# Shaping a minibinder against a phosphoribosyltransferase domain-containing protein

This site on a phosphoribosyltransferase domain-containing protein posed a problem of mixed chemistry. Nonpolar side chains lay among charged groups and exposed backbone, and a binder covering such a surface must compensate for the water it strips from polar atoms.

Target sequence: MSDISYTWEEYIDLNEKLVAMVAKSGWQFDSILCLSRGGMRPGDFFSRVYDMPLAVLATSSYREAKGTVQSDLDISDCITGVSELKGRVLLVDDMVDSGKTIREVIEHLKKRYPGITEIRVAVLWYKAHSVLVPDWHVEYLEDNPWIHQPFECYDALGPAKLIELVEAKEAAKKA

Starting 63-residue binder: NDPEWRSIYILARVILEESKGNPEKYKAVQELLELLKDARDNGDIDSETIEEMFDKLVEIVRM

This is the structural model for those sequences.
């Protein structure tokens, strides 16, 4: 399995490309909805560029301690950022891996918000084995590489190490 | 695969990019990245090794 690491600059470029693709398509939409946390950054790029609110839907995987049940998707009953979703919705996430998560989210949204007329999906990465084809993607992944996003350095750093890092950076500025 | 190792590895990659204007810091980060890769390849990523690699990273940041 290969690794692909992205710098902050490369990551920003991916987000800019995604927003530009959707804009060039000419597709008009009424709401931007992102999945937390992965979709929040590309979703924010859309929100700022289009000057539209960013709606956020919390999702998480659940796993049994012994691994007897792989994972169930936990979808929040409500969204934040807006009170209702209607019409055409742009659904933003960072990646489509299996495609099952986004498929289940789409089914949930249609039940919960019957005013939705169309949902289209925009992601940074699209893996070949996905059961769902996103409407827009920046990078297609045939060989299932391990993607390292620049902010993922914080996933297991912890507050104590972050304090040390920040203090070191500040000390370097004063030297 | 240790999540803590991955956090340090990604952070080192970010600092490598930031240090391109400082050849000594850049070289030090490259050496740390090789140590991180060697530790992973040898399966040598216990808590003591993780703390040592992070301490090295902090020293480099102070350069």
């Amino acid at each position: 399995m290969s690794d692909i690491s992205y710098t902050w600059e490369e990551y920003i470029d991916l987000n800019e490309k995604l927003v530009a693709m959707v804009a060039k398509s000419g597709w008009q939409f009424d709401s931007i909805l992102c999945l937390s946390r992965g979709g929040m950054r590309p979703g924010d790029f859309f929100s700022r560029v289009y000057d539209m609110p960013l709606a956020v839907l919390a999702t998480s995987s659940y796993r049994e301690a012994k691994g007897t049940v792989q994972s169930d998707l936990d979808i929040s009953d409500c969204i934040t950022g807006v009170s209702e979703l209607k019409g055409r919705v742009l659904l933003v996430d960072d990646m489509v891996d299996s495609g099952k998560t986004i498929r289940e989210v789409i089914e949930h949204l249609k039940k919960r918000y019957p005013g939705i007329t169309e949902i289209r999906v925009a992601v940074l990465w699209y893996k070949a084995h996905s059961v769902l084809v996103p409407d827009w993607h920046v990078e297609y992944l045939e060989d299932n590489p391990w993607i390292h996003q620049p902010f993922e350095c914080y996933d297991a750093l912890g507050p104590a190490k972050l304090i040390e890092l920040v203090e070191a950076k500040e000390a370097a500025k004063k030297a | 695969n240790d999540p803590e190792w991955r956090s340090i590895y990604i952070l080192a990659r970010v600092i490598l990019e930031e240090s391109k204007g400082n050849p000594e810091k850049y070289k030090a980060v490259q050496e740390l990245l090789e140590l991180l890769k060697d530790a992973r390849d040898n399966g040598d990523i216990d808590s003591e090794t993780i703390e040592e690699m992070f301490d090295k990273l902090v020293e480099i940041v102070r350069m």

All structures and binding effects described here were computed, not measured. Each variant was made from the baseline, the best design up to that point, and every edit was to the binder.

## 1. Variant D41A

D41A was predicted to favor binding and entered the baseline. Neither Asp41 nor Ala41, in binder helix 2, made steady contact with the target. Elsewhere, binder Ser7 settled against target Ala156, and binder Arg40 lost its salt bridge to target Asp3. These shifts did not clearly explain the gain.

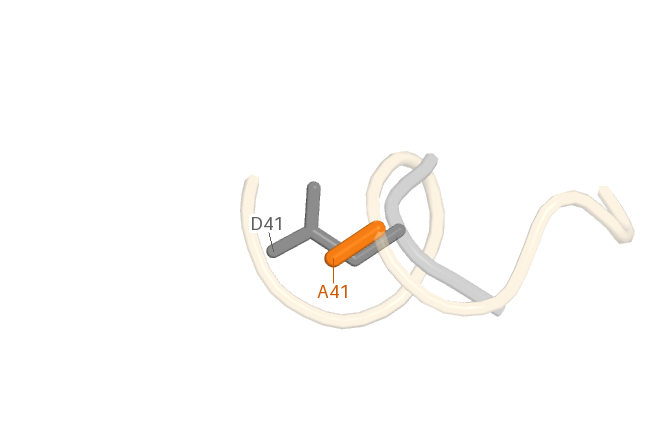
D41A, with the old side chain gray and the new one orange; target residues, otherwise blue, were too distant to draw. Here and below, any dashes link polar atoms that lie close in one sampled model; the description keeps to bonds found in a majority of the models.

## 2. Variant I10M

The I10M variant was expected to lose affinity and was dropped. In helix 1, binder Ile10 lay against target His148, Pro150, Glu152 and Cys153, whereas methionine reached only His148 and Cys153. Binder Arg6 also lost its hydrogen bonds to target Ile147 and His148 and its salt bridge to Glu152. Branched isoleucine probably fitted this patch better than flexible methionine.

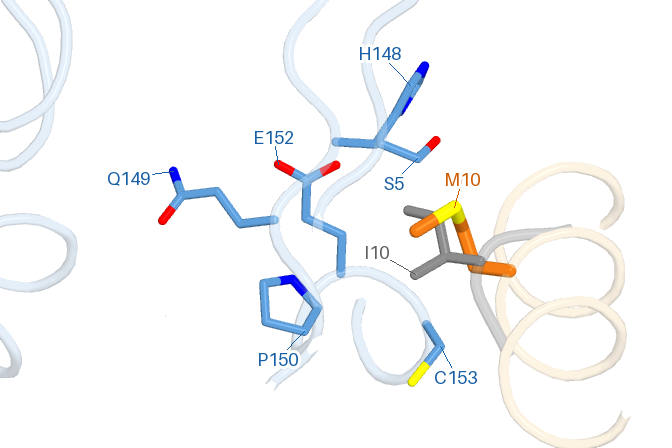
I10M beside target His148, Pro150, Glu152 and Cys153.

## 3. Variant P3K

P3K gave a predicted affinity loss, so proline stayed. Binder Pro3, early in helix 1, had grazed target Ala156. Lysine made fuller contact, but binder Ser7 lost its hold on Ala156 and bonded to the backbone of target Asp155 instead. Lysine may have displaced a more useful interaction.

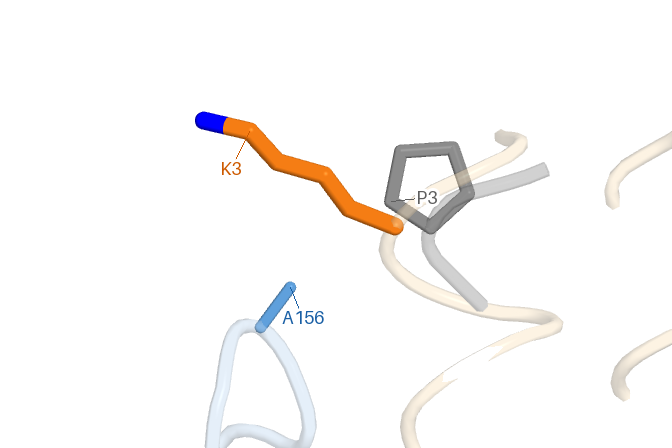
P3K beside target Ala156.

## 4. Variant F54Q

With F54Q, the binder was predicted to bind far less avidly, and the edit was discarded. In helix 3, binder Phe54 had rested against target Leu157, Lys161 and Glu164. The glutamine variant could not be placed reliably on the target. Lysine and glutamate have nonpolar stems, which, together with leucine, likely suited a ring better than an amide.

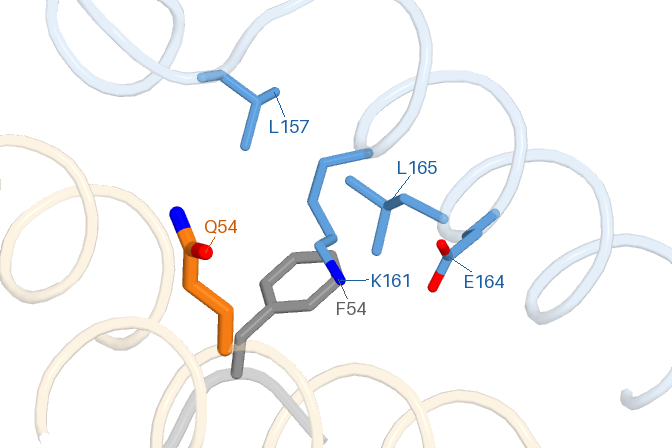
F54Q among target Leu157, Lys161, Glu164 and Leu165.

## 5. Variant Y9S/L11Q

Y9S/L11Q, in helix 1, strongly disfavored predicted binding, and neither edit was kept. Binder Tyr9 had only brushed target Ser5, while binder Leu11 had nestled against target Cys153 and Leu165. The variant had no dependable bound arrangement. Lost nonpolar contact was a plausible cause, but this pair alone could not apportion the blame.

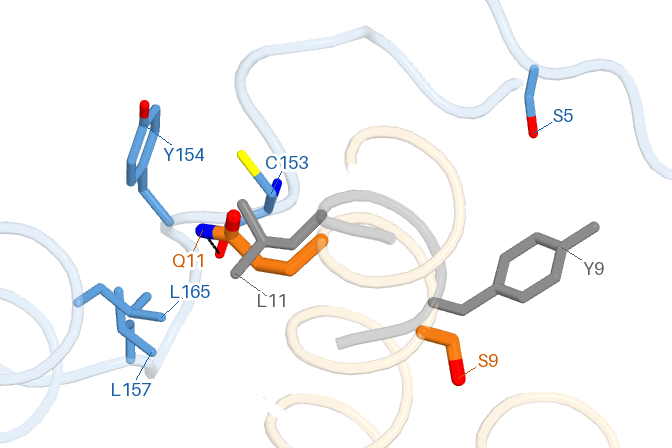
Y9S/L11Q with target Ser5, Cys153, Tyr154, Leu157 and Leu165.

## 6. Variant E51D

The E51D variant was computed to gain affinity and became the baseline. Both glutamate and aspartate at this helix 3 position formed a salt bridge with target Lys161. The shorter side chain may have sacrificed less freedom in pairing, although the contacts themselves showed no difference.

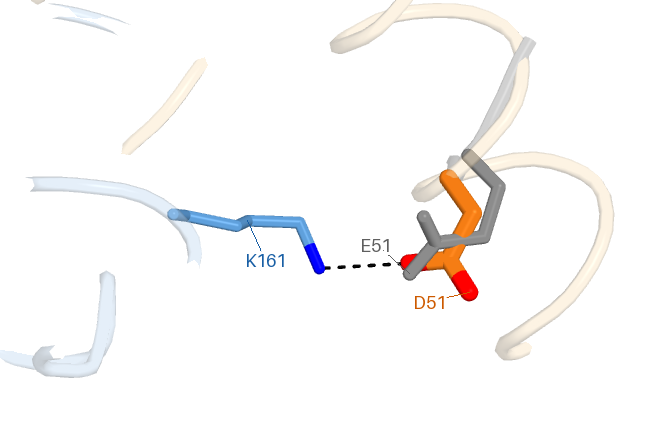
E51D beside target Lys161.

## 7. Variant S7R

S7R brought a large predicted affinity loss and was rejected. In helix 1, binder Ser7 had touched target Cys153 and Ala156 and hydrogen-bonded to their backbones. Arginine traded the Cys153 bond for a bond to the target Asp155 backbone and reached target Leu157, which binder Phe54 no longer contacted. Its bulk probably disturbed the fit, despite a new salt bridge between binder Glu18 and target Lys169.

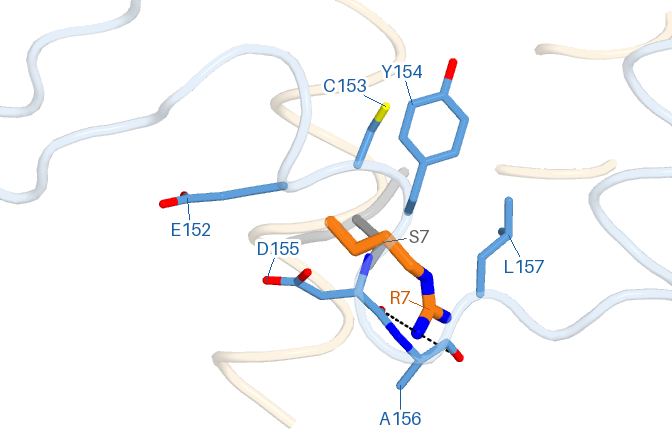
S7R with target Cys153, Asp155, Ala156 and Leu157.

## 8. Variant Y9S

With Y9S alone, the binder was expected to bind less avidly, so tyrosine remained. Serine lost the light contacts of binder Tyr9 with target Ser5 and His148, and binder Arg13 came away from Ser5. The ring may have supported this edge of the interface. The loss was milder than with Y9S/L11Q, suggesting that L11Q had done additional harm, although the baselines differed.

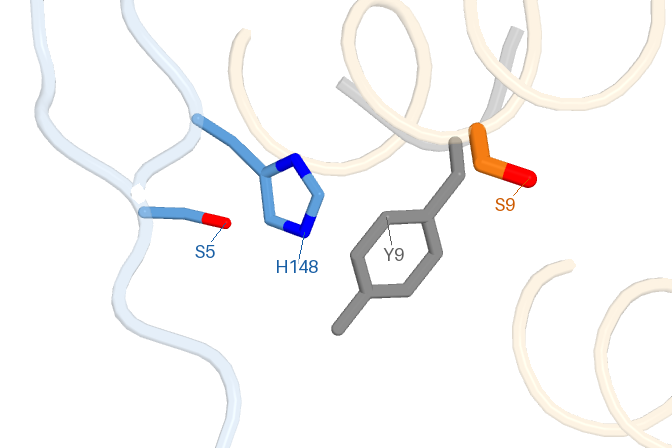
Y9S near target Ser5 and His148.

## 9. Variant R62K

R62K had a neutral influence on modelled binding and was not adopted. Near the end of binder helix 3, arginine and lysine both leaned on target Ala168. Either long, positive side chain apparently sufficed.

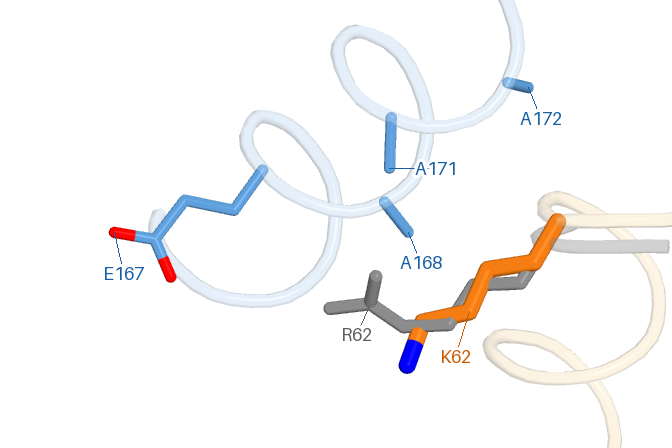
R62K near target Glu167, Ala168, Ala171 and Ala172.

## 10. Variant V58L

The V58L variant was predicted to gain affinity and was carried forward. Binder Val58, in helix 3, had scarcely reached target Glu164 and Ala168, whereas leucine sat against Glu164 and Leu165. Its extra length probably closed a gap between the helices.

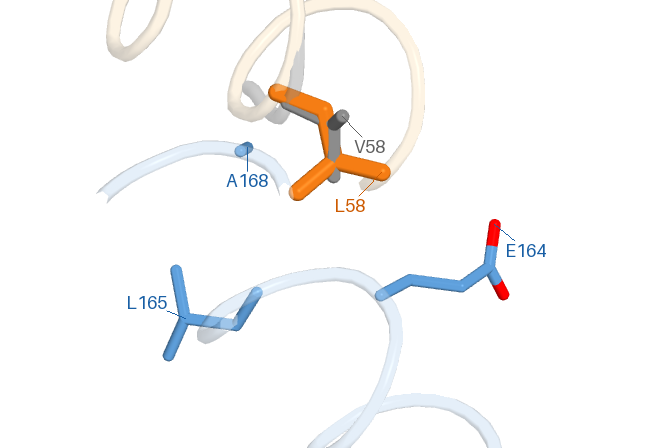
V58L facing target Glu164, Leu165 and Ala168.

## 11. Variant V14N/F54Y

V14N/F54Y yielded a predicted affinity gain, and both edits joined the baseline. In helix 1, binder Val14 had contacted target Trp8 and Pro150; asparagine instead hydrogen-bonded to the Pro150 backbone. Binder Tyr54 preserved the phenylalanine's contacts and added a hydrogen bond to the backbone of target Lys161. Binder Arg13 also gained a hydrogen bond to target Ser5. Better polar pairing was a possible explanation, but neither edit could be credited from this variant alone.

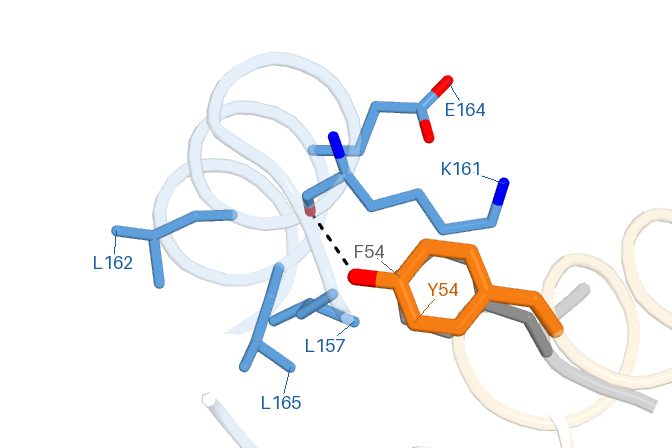
F54Y among target Leu157, Lys161, Leu162, Glu164 and Leu165.

## 12. Variant L58F

With L58F, the binder was expected to bind much as before, and leucine stayed. Phenylalanine retained contact with target Glu164 and Leu165 and extended to Lys161, while binder Glu18 paired with target Lys169. However, binder Tyr54 lost its hydrogen bond to Lys161 and its contact with Glu164. The neighboring rings may have competed for space.

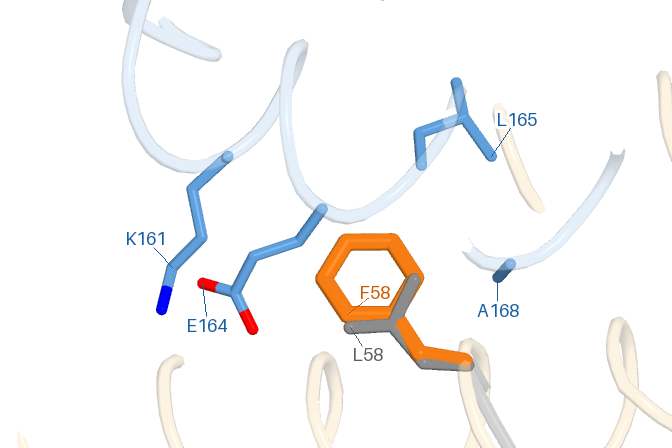
L58F facing target Lys161, Glu164, Leu165 and Ala168.

## 13. Variant E4P

E4P was computed to disfavor binding heavily and was discarded. Binder Glu4, in helix 1, had skimmed target Ala156, and proline made no lasting contact. Binder Ser7 lost its hold on Ala156 and its bond to target Cys153, bonding instead to the backbones of target Glu152 and Asp155. Proline's rigid ring may have reshaped the start of the helix.

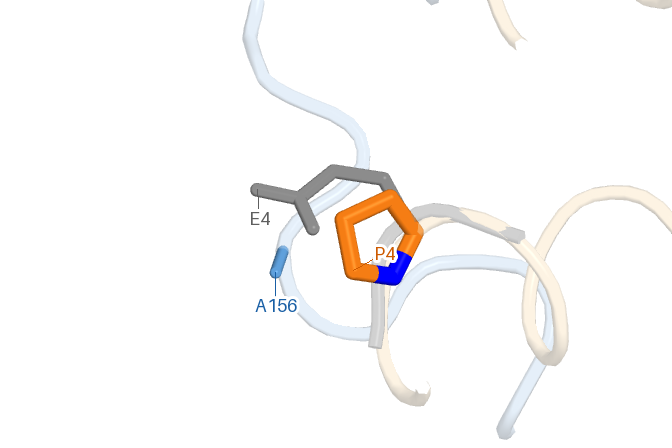
E4P near target Ala156.

## 14. Variant Y54F

The Y54F variant was predicted to keep roughly the baseline's affinity, so Tyr54 remained. Phenylalanine still lay against target Lys161 and Glu164 but lacked the backbone hydrogen bond and the contact with target Leu157. The hydroxyl thus seemed dispensable, pointing to V14N as the likelier source of the gain in variant 11.

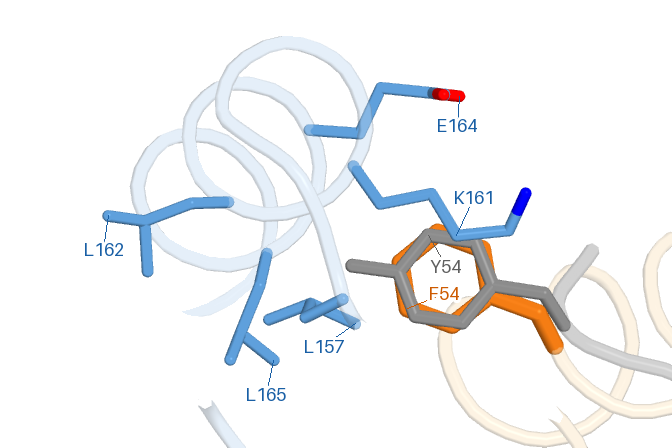
Y54F among target Leu157, Lys161, Leu162, Glu164 and Leu165.

## 15. Variant L11Y

L11Y came out near parity in predicted affinity and was not retained. Tyrosine kept leucine's contacts with target Cys153 and Leu165, and also touched and hydrogen-bonded to target Lys169. Binder Glu18 paired with that lysine, and binder Arg40 engaged target Asp3 and Trp146. Losses may have offset these additions: binder Asp51 released target Lys161, and binder Tyr54 left target Leu157 and Glu164.

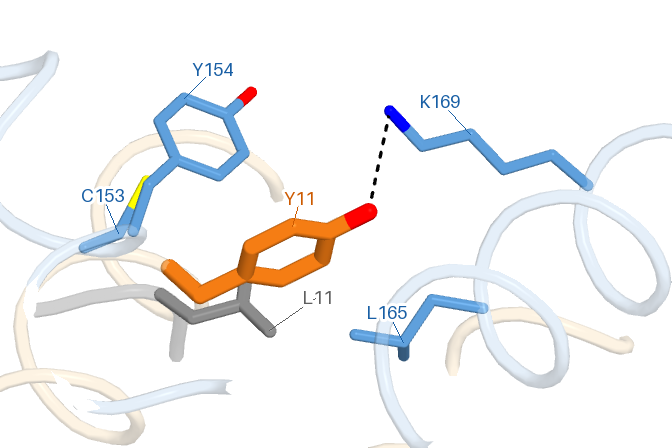
L11Y with target Cys153, Tyr154, Leu165 and Lys169.

## 16. Variant V61N

With V61N, the binder was modelled to bind far less avidly, and valine was kept. In helix 3, binder Val61 had tucked against target Ala168 and Lys169. No reliable placement emerged for the variant. Asparagine's polar amide probably matched this patch poorly.

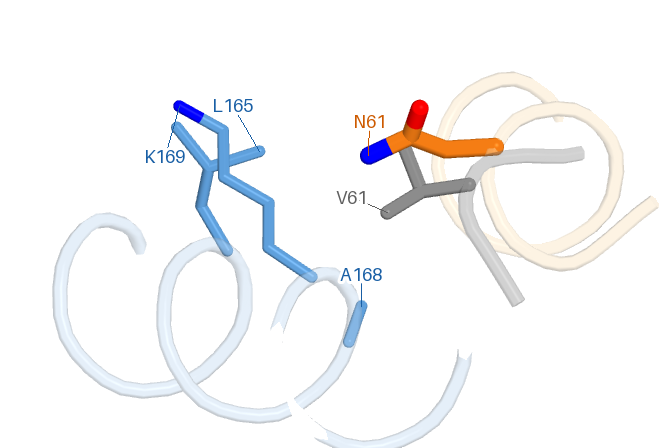
V61N near target Leu165, Ala168 and Lys169.

## The resulting design

The best design came from variant 11 and carried V14N/D41A/E51D/F54Y/V58L. Its predicted binding was far better than the starting design's, and its interface was modelled with confidence.

Final sequence: NDPEWRSIYILARNILEESKGNPEKYKAVQELLELLKDARANGDIDSETIDEMYDKLLEIVRM

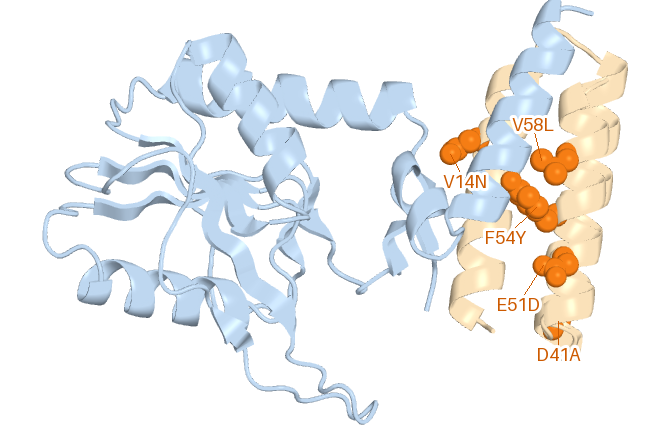
The final complex, with the target pale blue, the binder pale orange and side chains differing from the start as orange spheres.

## What the predictions favored

Binder helices 1 and 3 carried the interface. On helix 1, the predictions favored small, polar Ser7 against the target backbone, branched Ile10, and leucine or tyrosine at position 11. Binder Arg6 supplied hydrogen bonds and salt bridges, Tyr9 appeared to support the rim, and Asn14 probably helped by bonding to the backbone of target Pro150.

On helix 3, they favored short, acidic Asp51 opposite target Lys161, an aromatic ring at 54, leucine or phenylalanine at 58, and nonpolar valine at 61. Position 62 accepted arginine or lysine, and alanine was preferred to aspartate at 41, away from the interface.

The changes to avoid in the binder were polar amides at 54, 61 and probably 11, bulky arginine at 7, methionine at 10, serine at 9, and lysine at 3 or proline at 4, both of which shifted Ser7's hydrogen bonds.